Scientist: A histidine sits on an exposed strand of this Pseudomonadota thioesterase, beside a helical stretch, and a 72-residue minibinder lies across both.

The target is MAAEVFIQRFLVAPGDIDELGHVNNIVYLRYAQEMAIAHWRSRALPEMVDAYVWVVTRHEVDYRAQLELGDEVEVRTWVDEAPRGPSWIRFVEVYKAGADKPSAQIKSNWVLLDAQTRRMKRVPPEMAARFMIDQNAG

The starting binder is MSLEELNQEFHLEVAKIADKYFGPGEVVVYRFRDFVEIDGVLIPEKVELENKKTGEVKYLDGKKIWEKVKSR

Co-folded model of the target and the binder:
Amino acid sequence: MAAEVFIQRFLVAPGDIDELGHVNNIVYLRYAQEMAIAHWRSRALPEMVDAYVWVVTRHEVDYRAQLELGDEVEVRTWVDEAPRGPSWIRFVEVYKAGADKPSAQIKSNWVLLDAQTRRMKRVPPEMAARFMIDQNAG
Amino acid sequence: MSLEELNQEFHLEVAKIADKYFGPGEVVVYRFRDFVEIDGVLIPEKVELENKKTGEVKYLDGKKIWEKVKSR
């Protein structure tokens, strides 16, 4: 089993550009957060969305190259192969279209909580499985 | 603005603060601790920003950041 890679593609918008004509560094984190939310909603069952909430406890953001207005970007996200108790690491990479290496890399630690009690909950195996693919199912 | 959107704005505000303190393009480690529920949203009361290159650390009050974001 391997982690599903969730991908979105778009153009860098004028609102994402700083006064130097480059993508504002904080915008990379916005991309990462939007990707995490979209991926969660794409795979979680409605009852999981109702029963649980994720909080981020850690981000590590590595800026490697600049993006500019009108660049086509591809953002990729996936979770670590296995959660550790209530914690699950998520990776996000932002690529300029056609590039071999990402312009930014974000590694985040997310913690699962019960939506009502707000207590930490171990990530259920059946939830974790929804973010995986079977490499050998072909 | 939805609670999800306000939570996103919280984290973007933290990122803006980090960018101002450490300068653009630095590798930053963000740590969020001591979550409390305010207005139906879980907010970390303790926010720690570390410039990974220099080891410089800045501590922020998450409640103050939330109040700023919510007041927009």
């Amino acid at each position: 089993m391997a982690a599903e890679v969730f991908i979105q593609r778009f153009l860098v918008a004028p609102g994402d550009i700083d006064e130097l004509g480059h993508v504002n560094n904080i915008v990379y984190l916005r991309y990462a957060q939007e990707m995490a939310i979209a991926h969660w909603r794409s795979r979680a069952l409605p009852e999981m969305v109702d029963a649980y909430v994720w909080v981020v406890t850690r981000h590590e953001v590595d800026y490697r190259a600049q993006l500019e207005l009108g660049d086509e970007v591809e953002v990729r996200t996936w979770v670590d192969e296995a959660p550790r108790g209530p914690s699950w690491i998520r990776f996000v990479e932002v690529y300029k279209a056609g590039a071999d290496k990402p312009s930014a890399q974000i590694k985040s630690n997310w913690v699962l909580l019960d939506a009502q009690t707000r207590r930490m909950k171990r990530v259920p195996p059946e939830m974790a499985a929804r973010f995986m693919i079977d490499q050998n199912a072909g | 603005m939805s609670l999800e959107e306000l939570n996103q704005e919280f984290h973007l505000e933290v990122a803006k603060i980090a960018d101002k303190y450490f300068g653009p393009g630095e590798v930053v480690v963000y740590r969020f601790r001591d979550f409390v529920e305010i207005d139906g949203v879980l907010i970390p009361e303790k926010v720690e920003l570390e410039n990974k290159k220099t080891g410089e650390v800045k501590y922020l009050d998450g409640k103050k950041i939330w109040e700023k974001v919510k007041s927009r």

Colleague: That is the target's H59. The binder's first strand pairs with target T57, H59 and V61, while its helix runs along target I26, R30, Q33 and I37. Every structure and outcome here is computed by comparing predicted interfaces, and none is measured.

Scientist: How would binding shift if the binder took on E26→Q + V28→L + E37→R?

Colleague: It would likely weaken. Loop position 26 stays peripheral, and L28 keeps the strand pairing while reaching target Y63. On the second strand, though, E37's salt bridge with target R118 becomes a meeting of positive charges, a plausible cause.

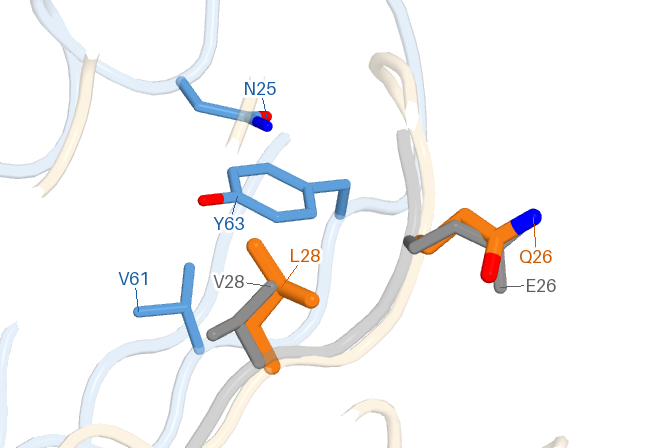
V28→L and E26→Q near target N25, V61 and Y63, with old side chains gray, new ones orange and target residues blue. These views use one predicted model apiece and draw its polar contacts as dashes; a bond that most other predictions lack is treated as absent in the text.

Scientist: How does Q8→M + V27→I + E37→R stack up against the starting design?

Colleague: Far behind, in the prediction. Helix position 8 shifts from target I37 to Q33, and I27 rests on target D62 as valine does. R37 again faces target R118, though its share of the loss isn't isolated.

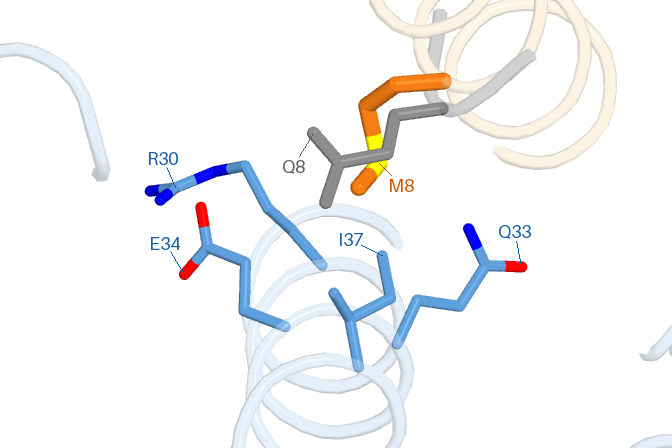
Q8→M near target Q33 and I37.

Scientist: Up, down or flat after V27→D?

Colleague: Predicted up, so this candidate becomes the working design. The loop valine only leans on target D62. Aspartate also hydrogen-bonds to the backbone of target Y63, which apparently outweighs having another negative charge nearby.

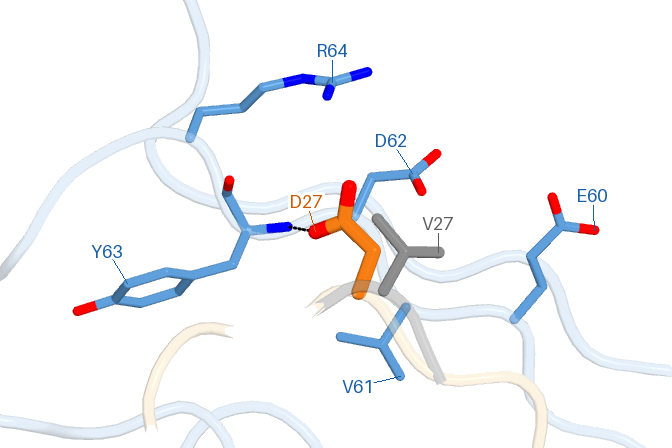
V27→D near target D62 and Y63.

Scientist: What is the expected outcome of Y30→W?

Colleague: Binding is likely much impaired. This strand position still pairs with target H59 but loses touch with target V61, and the binder's F32 comes off H59. The larger ring may crowd the interface.

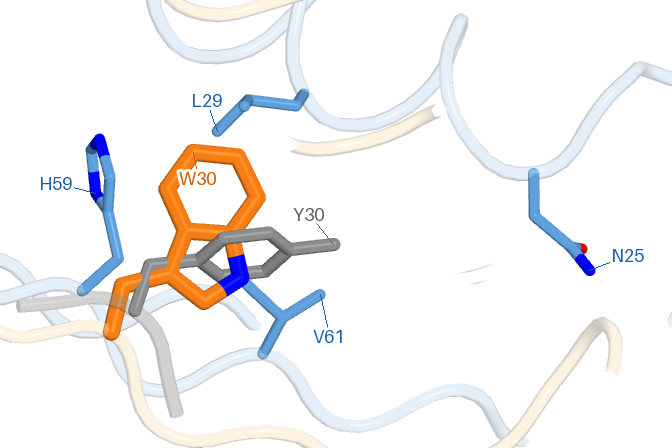
Y30→W near target L29, H59 and V61.

Scientist: Is H11→E + V29→I + Y30→L enhancing, neutral or detrimental?

Colleague: Enhancing, as modelled, and all three carry forward. On the helix, E11 keeps histidine's hydrogen bond to target Q33 and adds one to H59. I29 covers target R58 and E60 as valine does, while L30 keeps H59 but gives up target L29 and V61. The new bond may help, but the credit belongs to the set.

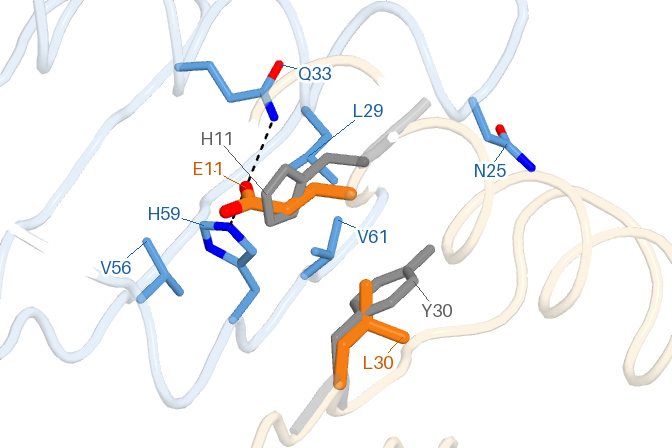
Y30→L and H11→E near target Q33, V56 and H59.

Scientist: Can you tell me how binding shifts, if at all, with Q8→H + E11→S + G25→Q?

Colleague: It is predicted to shift downward. H8 trades target I37 for R30, and loop residue Q25 settles against target Y63. S11 holds target Q33 but seems too short for H59 and V56, which may outweigh the new loop contacts.

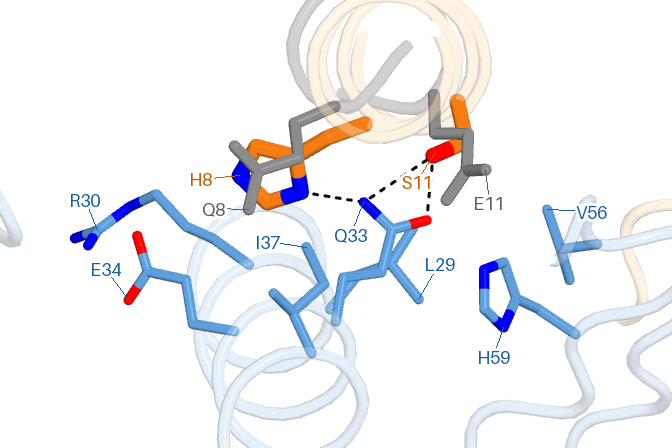
Q8→H and E11→S near target Q33, I37 and H59.

Scientist: What would L12→A + D19→I + D27→Y do to binding?

Colleague: Probably weaken it greatly. On the helix, alanine gives up leucine's packing against target L29, R30 and Q33, and I19 cannot keep aspartate's hydrogen bond to target N25. Y27 loses the bond to the target's Y63 backbone. Any of these could matter.

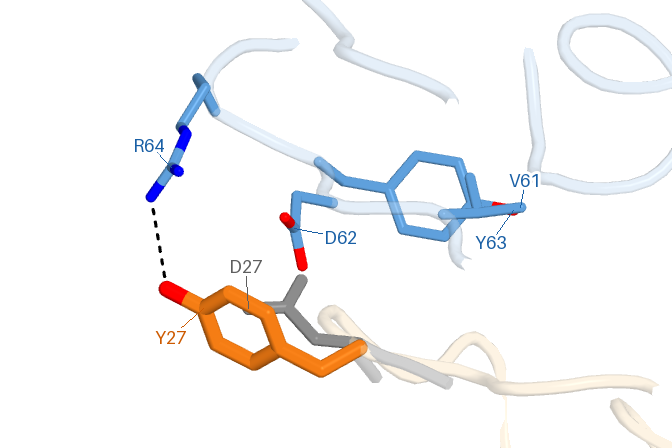
D27→Y near target D62 and Y63.

Scientist: Where does L30→E + F35→K + K52→L stand against the working design?

Colleague: Far behind, with no reliable complex predicted. Charges replace the nonpolar side chains lying on target H59 and V55, and loop position 52 can no longer form salt bridges with target E60 and D62. That suggests mismatched chemistry, though no new contacts can be read.

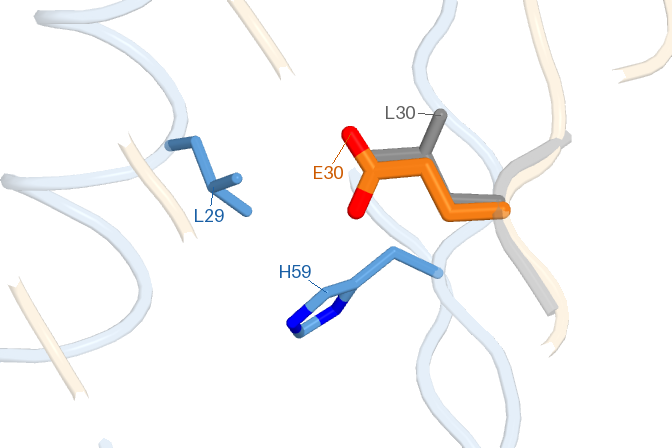
L30→E laid onto the working design's pose, near target L29 and H59.

Scientist: Up, down or flat for E11→M + G25→E + L42→Q?

Colleague: Sharply down, by prediction. M11 touches target Q33 and H59 without glutamate's hydrogen bonds, and binder Q8 loses its contacts. E25 gains a bond to target Q66, while Q42, on the third strand, puts a polar group against target V55 and L113. The lost bonds may be part of the cost.

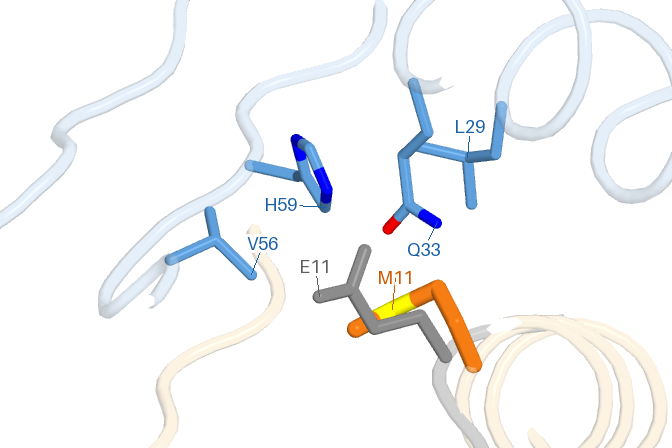
E11→M near target Q33 and H59.

Scientist: Give me the expected outcome of I29→H.

Colleague: Likely severely impaired, and the model cannot place the binder with confidence. Isoleucine lies across target R58 and E60. Its branched, nonpolar shape favors a strand and may fit those side chains' carbon stems better than a polar ring.

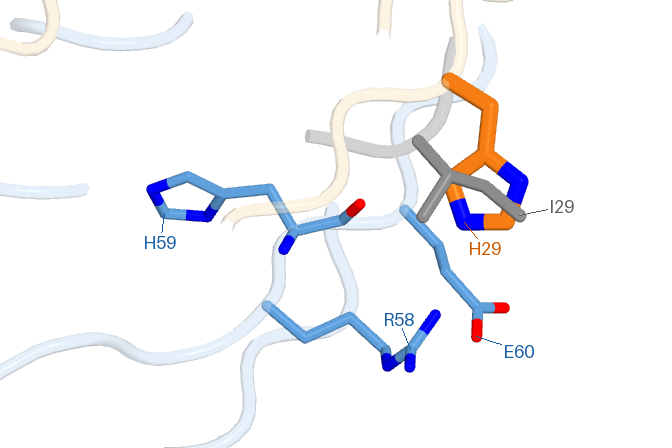
I29→H near target R58 and E60.

Scientist: How would you classify E11→V + L30→W + F32→D?

Colleague: Strongly detrimental in the prediction, with no trustworthy pose. Valine cannot make E11's hydrogen bonds, and tryptophan at 30 has already fared badly alone. Aspartate replaces the strand's aromatic ring on target V56, T57 and H59 with a charge that is probably costly to bury.

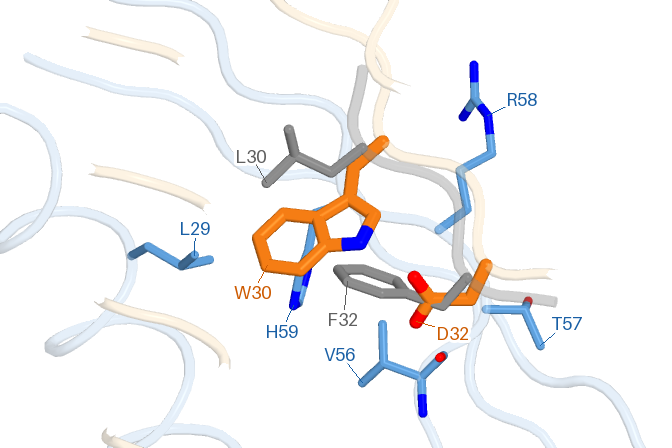
F32→D and L30→W laid onto the working design's pose, near target V56, T57 and H59.

Scientist: Does binding shift with A15→M + V28→M + F32→T?

Colleague: It is expected to drop steeply. On the helix, M15 reaches target L29 as well as I26, and M28 keeps valine's hold on target V61. T32 preserves the strand pairing and bonds to the target's V56 backbone, but the ring's packing is gone, which I suspect matters more.

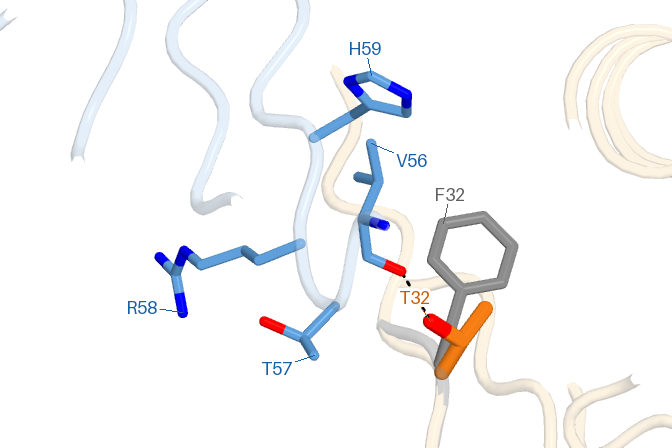
F32→T near target V56, T57 and H59.

Scientist: What if the binder took on D27→K + F32→Y + F35→L?

Colleague: Binding would likely weaken a great deal. K27 gains a salt bridge with target E60 but loses the Y63 backbone bond. Y32 slips off target H59, and L35 only grazes target V55, where phenylalanine sits snugly. Better charge pairing apparently cannot cover those losses.

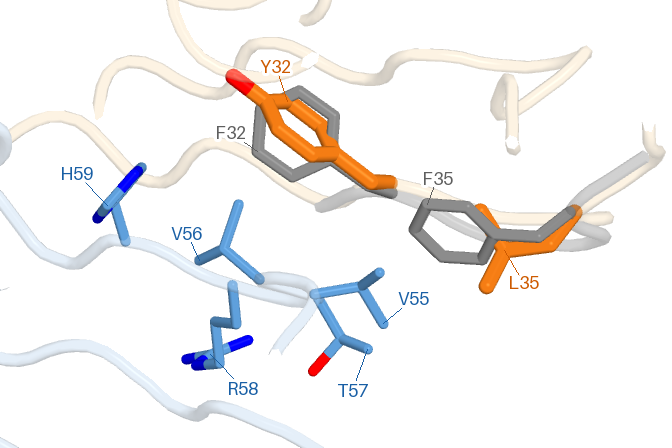
F32→Y and F35→L near target V55, V56 and H59.

Scientist: How does L12→Y + V28→I + L30→I compare with the working design?

Colleague: It is predicted to fall behind. Y12 keeps target R30 but exchanges L29 and Q33 for I26. I28 adds contact with target N25, while I30 retains the backbone pairing without packing on target H59. Leucine's shape may suit both 12 and 30 better.

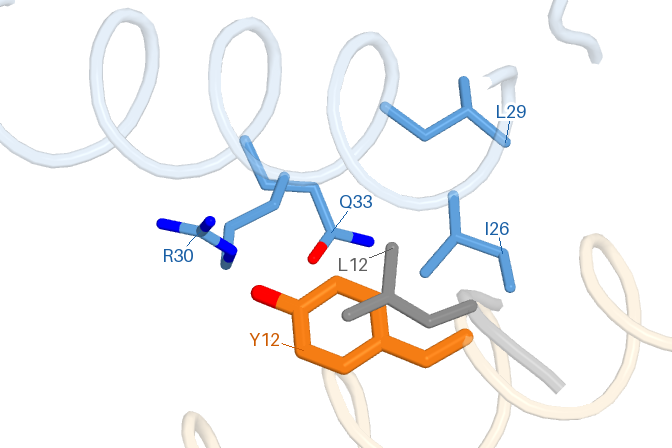
L12→Y near target I26, L29, R30 and Q33.

Scientist: Up, down or flat after I29→R?

Colleague: Down, as computed. Arginine still covers target R58 and E60 and even forms a salt bridge with E60, but binder K52 stops packing there. Arginine may be competing with that lysine, and it also lacks isoleucine's strand-favoring branch.

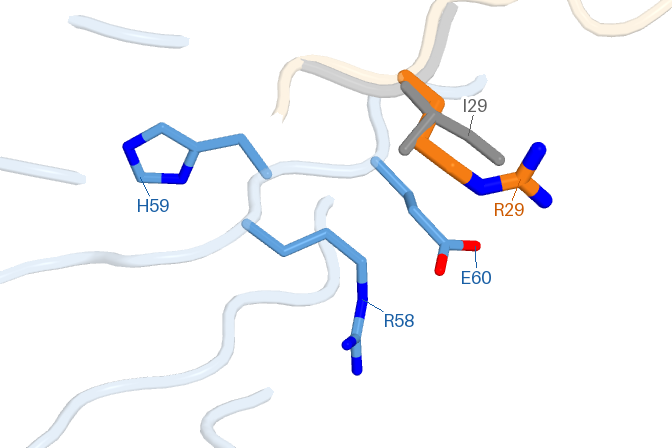
I29→R near target R58 and E60.

Scientist: What outcome is expected for D27→T?

Colleague: Likely much poorer binding. Threonine removes the like-charge pairing and hydrogen-bonds to target D62, yet loses the Y63 backbone bond. Binder L30 also comes off target H59. Valine, tyrosine and lysine at 27 all lack that backbone bond too, so it looks like aspartate's advantage.

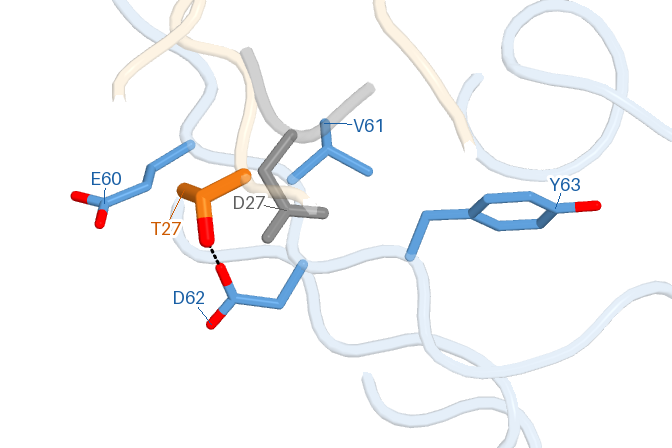
D27→T near target D62 and Y63.

Scientist: Enhancing, neutral or detrimental for E11→K + L12→F + G25→N?

Colleague: Predicted to be highly detrimental, with no convincing docked structure. Lysine reverses the charge that meets target Q33 and H59, phenylalanine adds bulk where leucine fits against the target helix, and asparagine may restrict the loop at 25. Their effects cannot be separated.

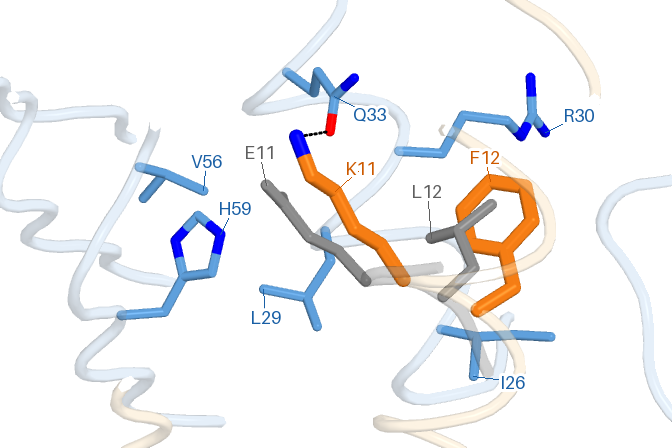
E11→K and L12→F near target R30, Q33 and H59.

Scientist: Which design comes out best overall?

Colleague: The one carrying H11→E + V27→D + V29→I + Y30→L. Its predicted interface is confident, and its modelled binding is far better than the starting design's.

Its sequence is MSLEELNQEFELEVAKIADKYFGPGEDVILRFRDFVEIDGVLIPEKVELENKKTGEVKYLDGKKIWEKVKSR

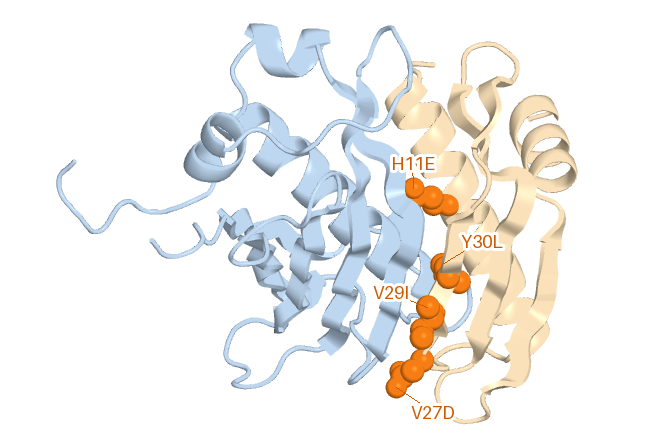
The whole final complex, with the target pale blue, the binder pale orange and side chains that differ from the start as orange spheres.

Scientist: So what does this target want from a binder?

Colleague: The predictions favor a strand paired with target T57, H59 and V61 through binder positions 32, 30 and 28. They favor phenylalanine at 32, leucine at 30 and a branched nonpolar residue at 29, with aspartate at 27 reaching the target's Y63 backbone. On the binder's helix, they favor glutamate at 11 linking target Q33 and H59, and leucine at 12 against the target helix.

Around that core, the best design keeps binder F35 and L42 on target V55, E37 opposite target R118, and K52 beside target E60 and D62. Support for these, as for positions 11, 12 and 32, comes only from combined substitutions.

The predictions argue against tryptophan at 30, histidine or arginine at 29 and giving up aspartate at 27, and less directly against a positive charge facing target R118. They also suggest that a new salt bridge or hydrogen bond is a poor trade when it disturbs the packing and backbone bonds already in place.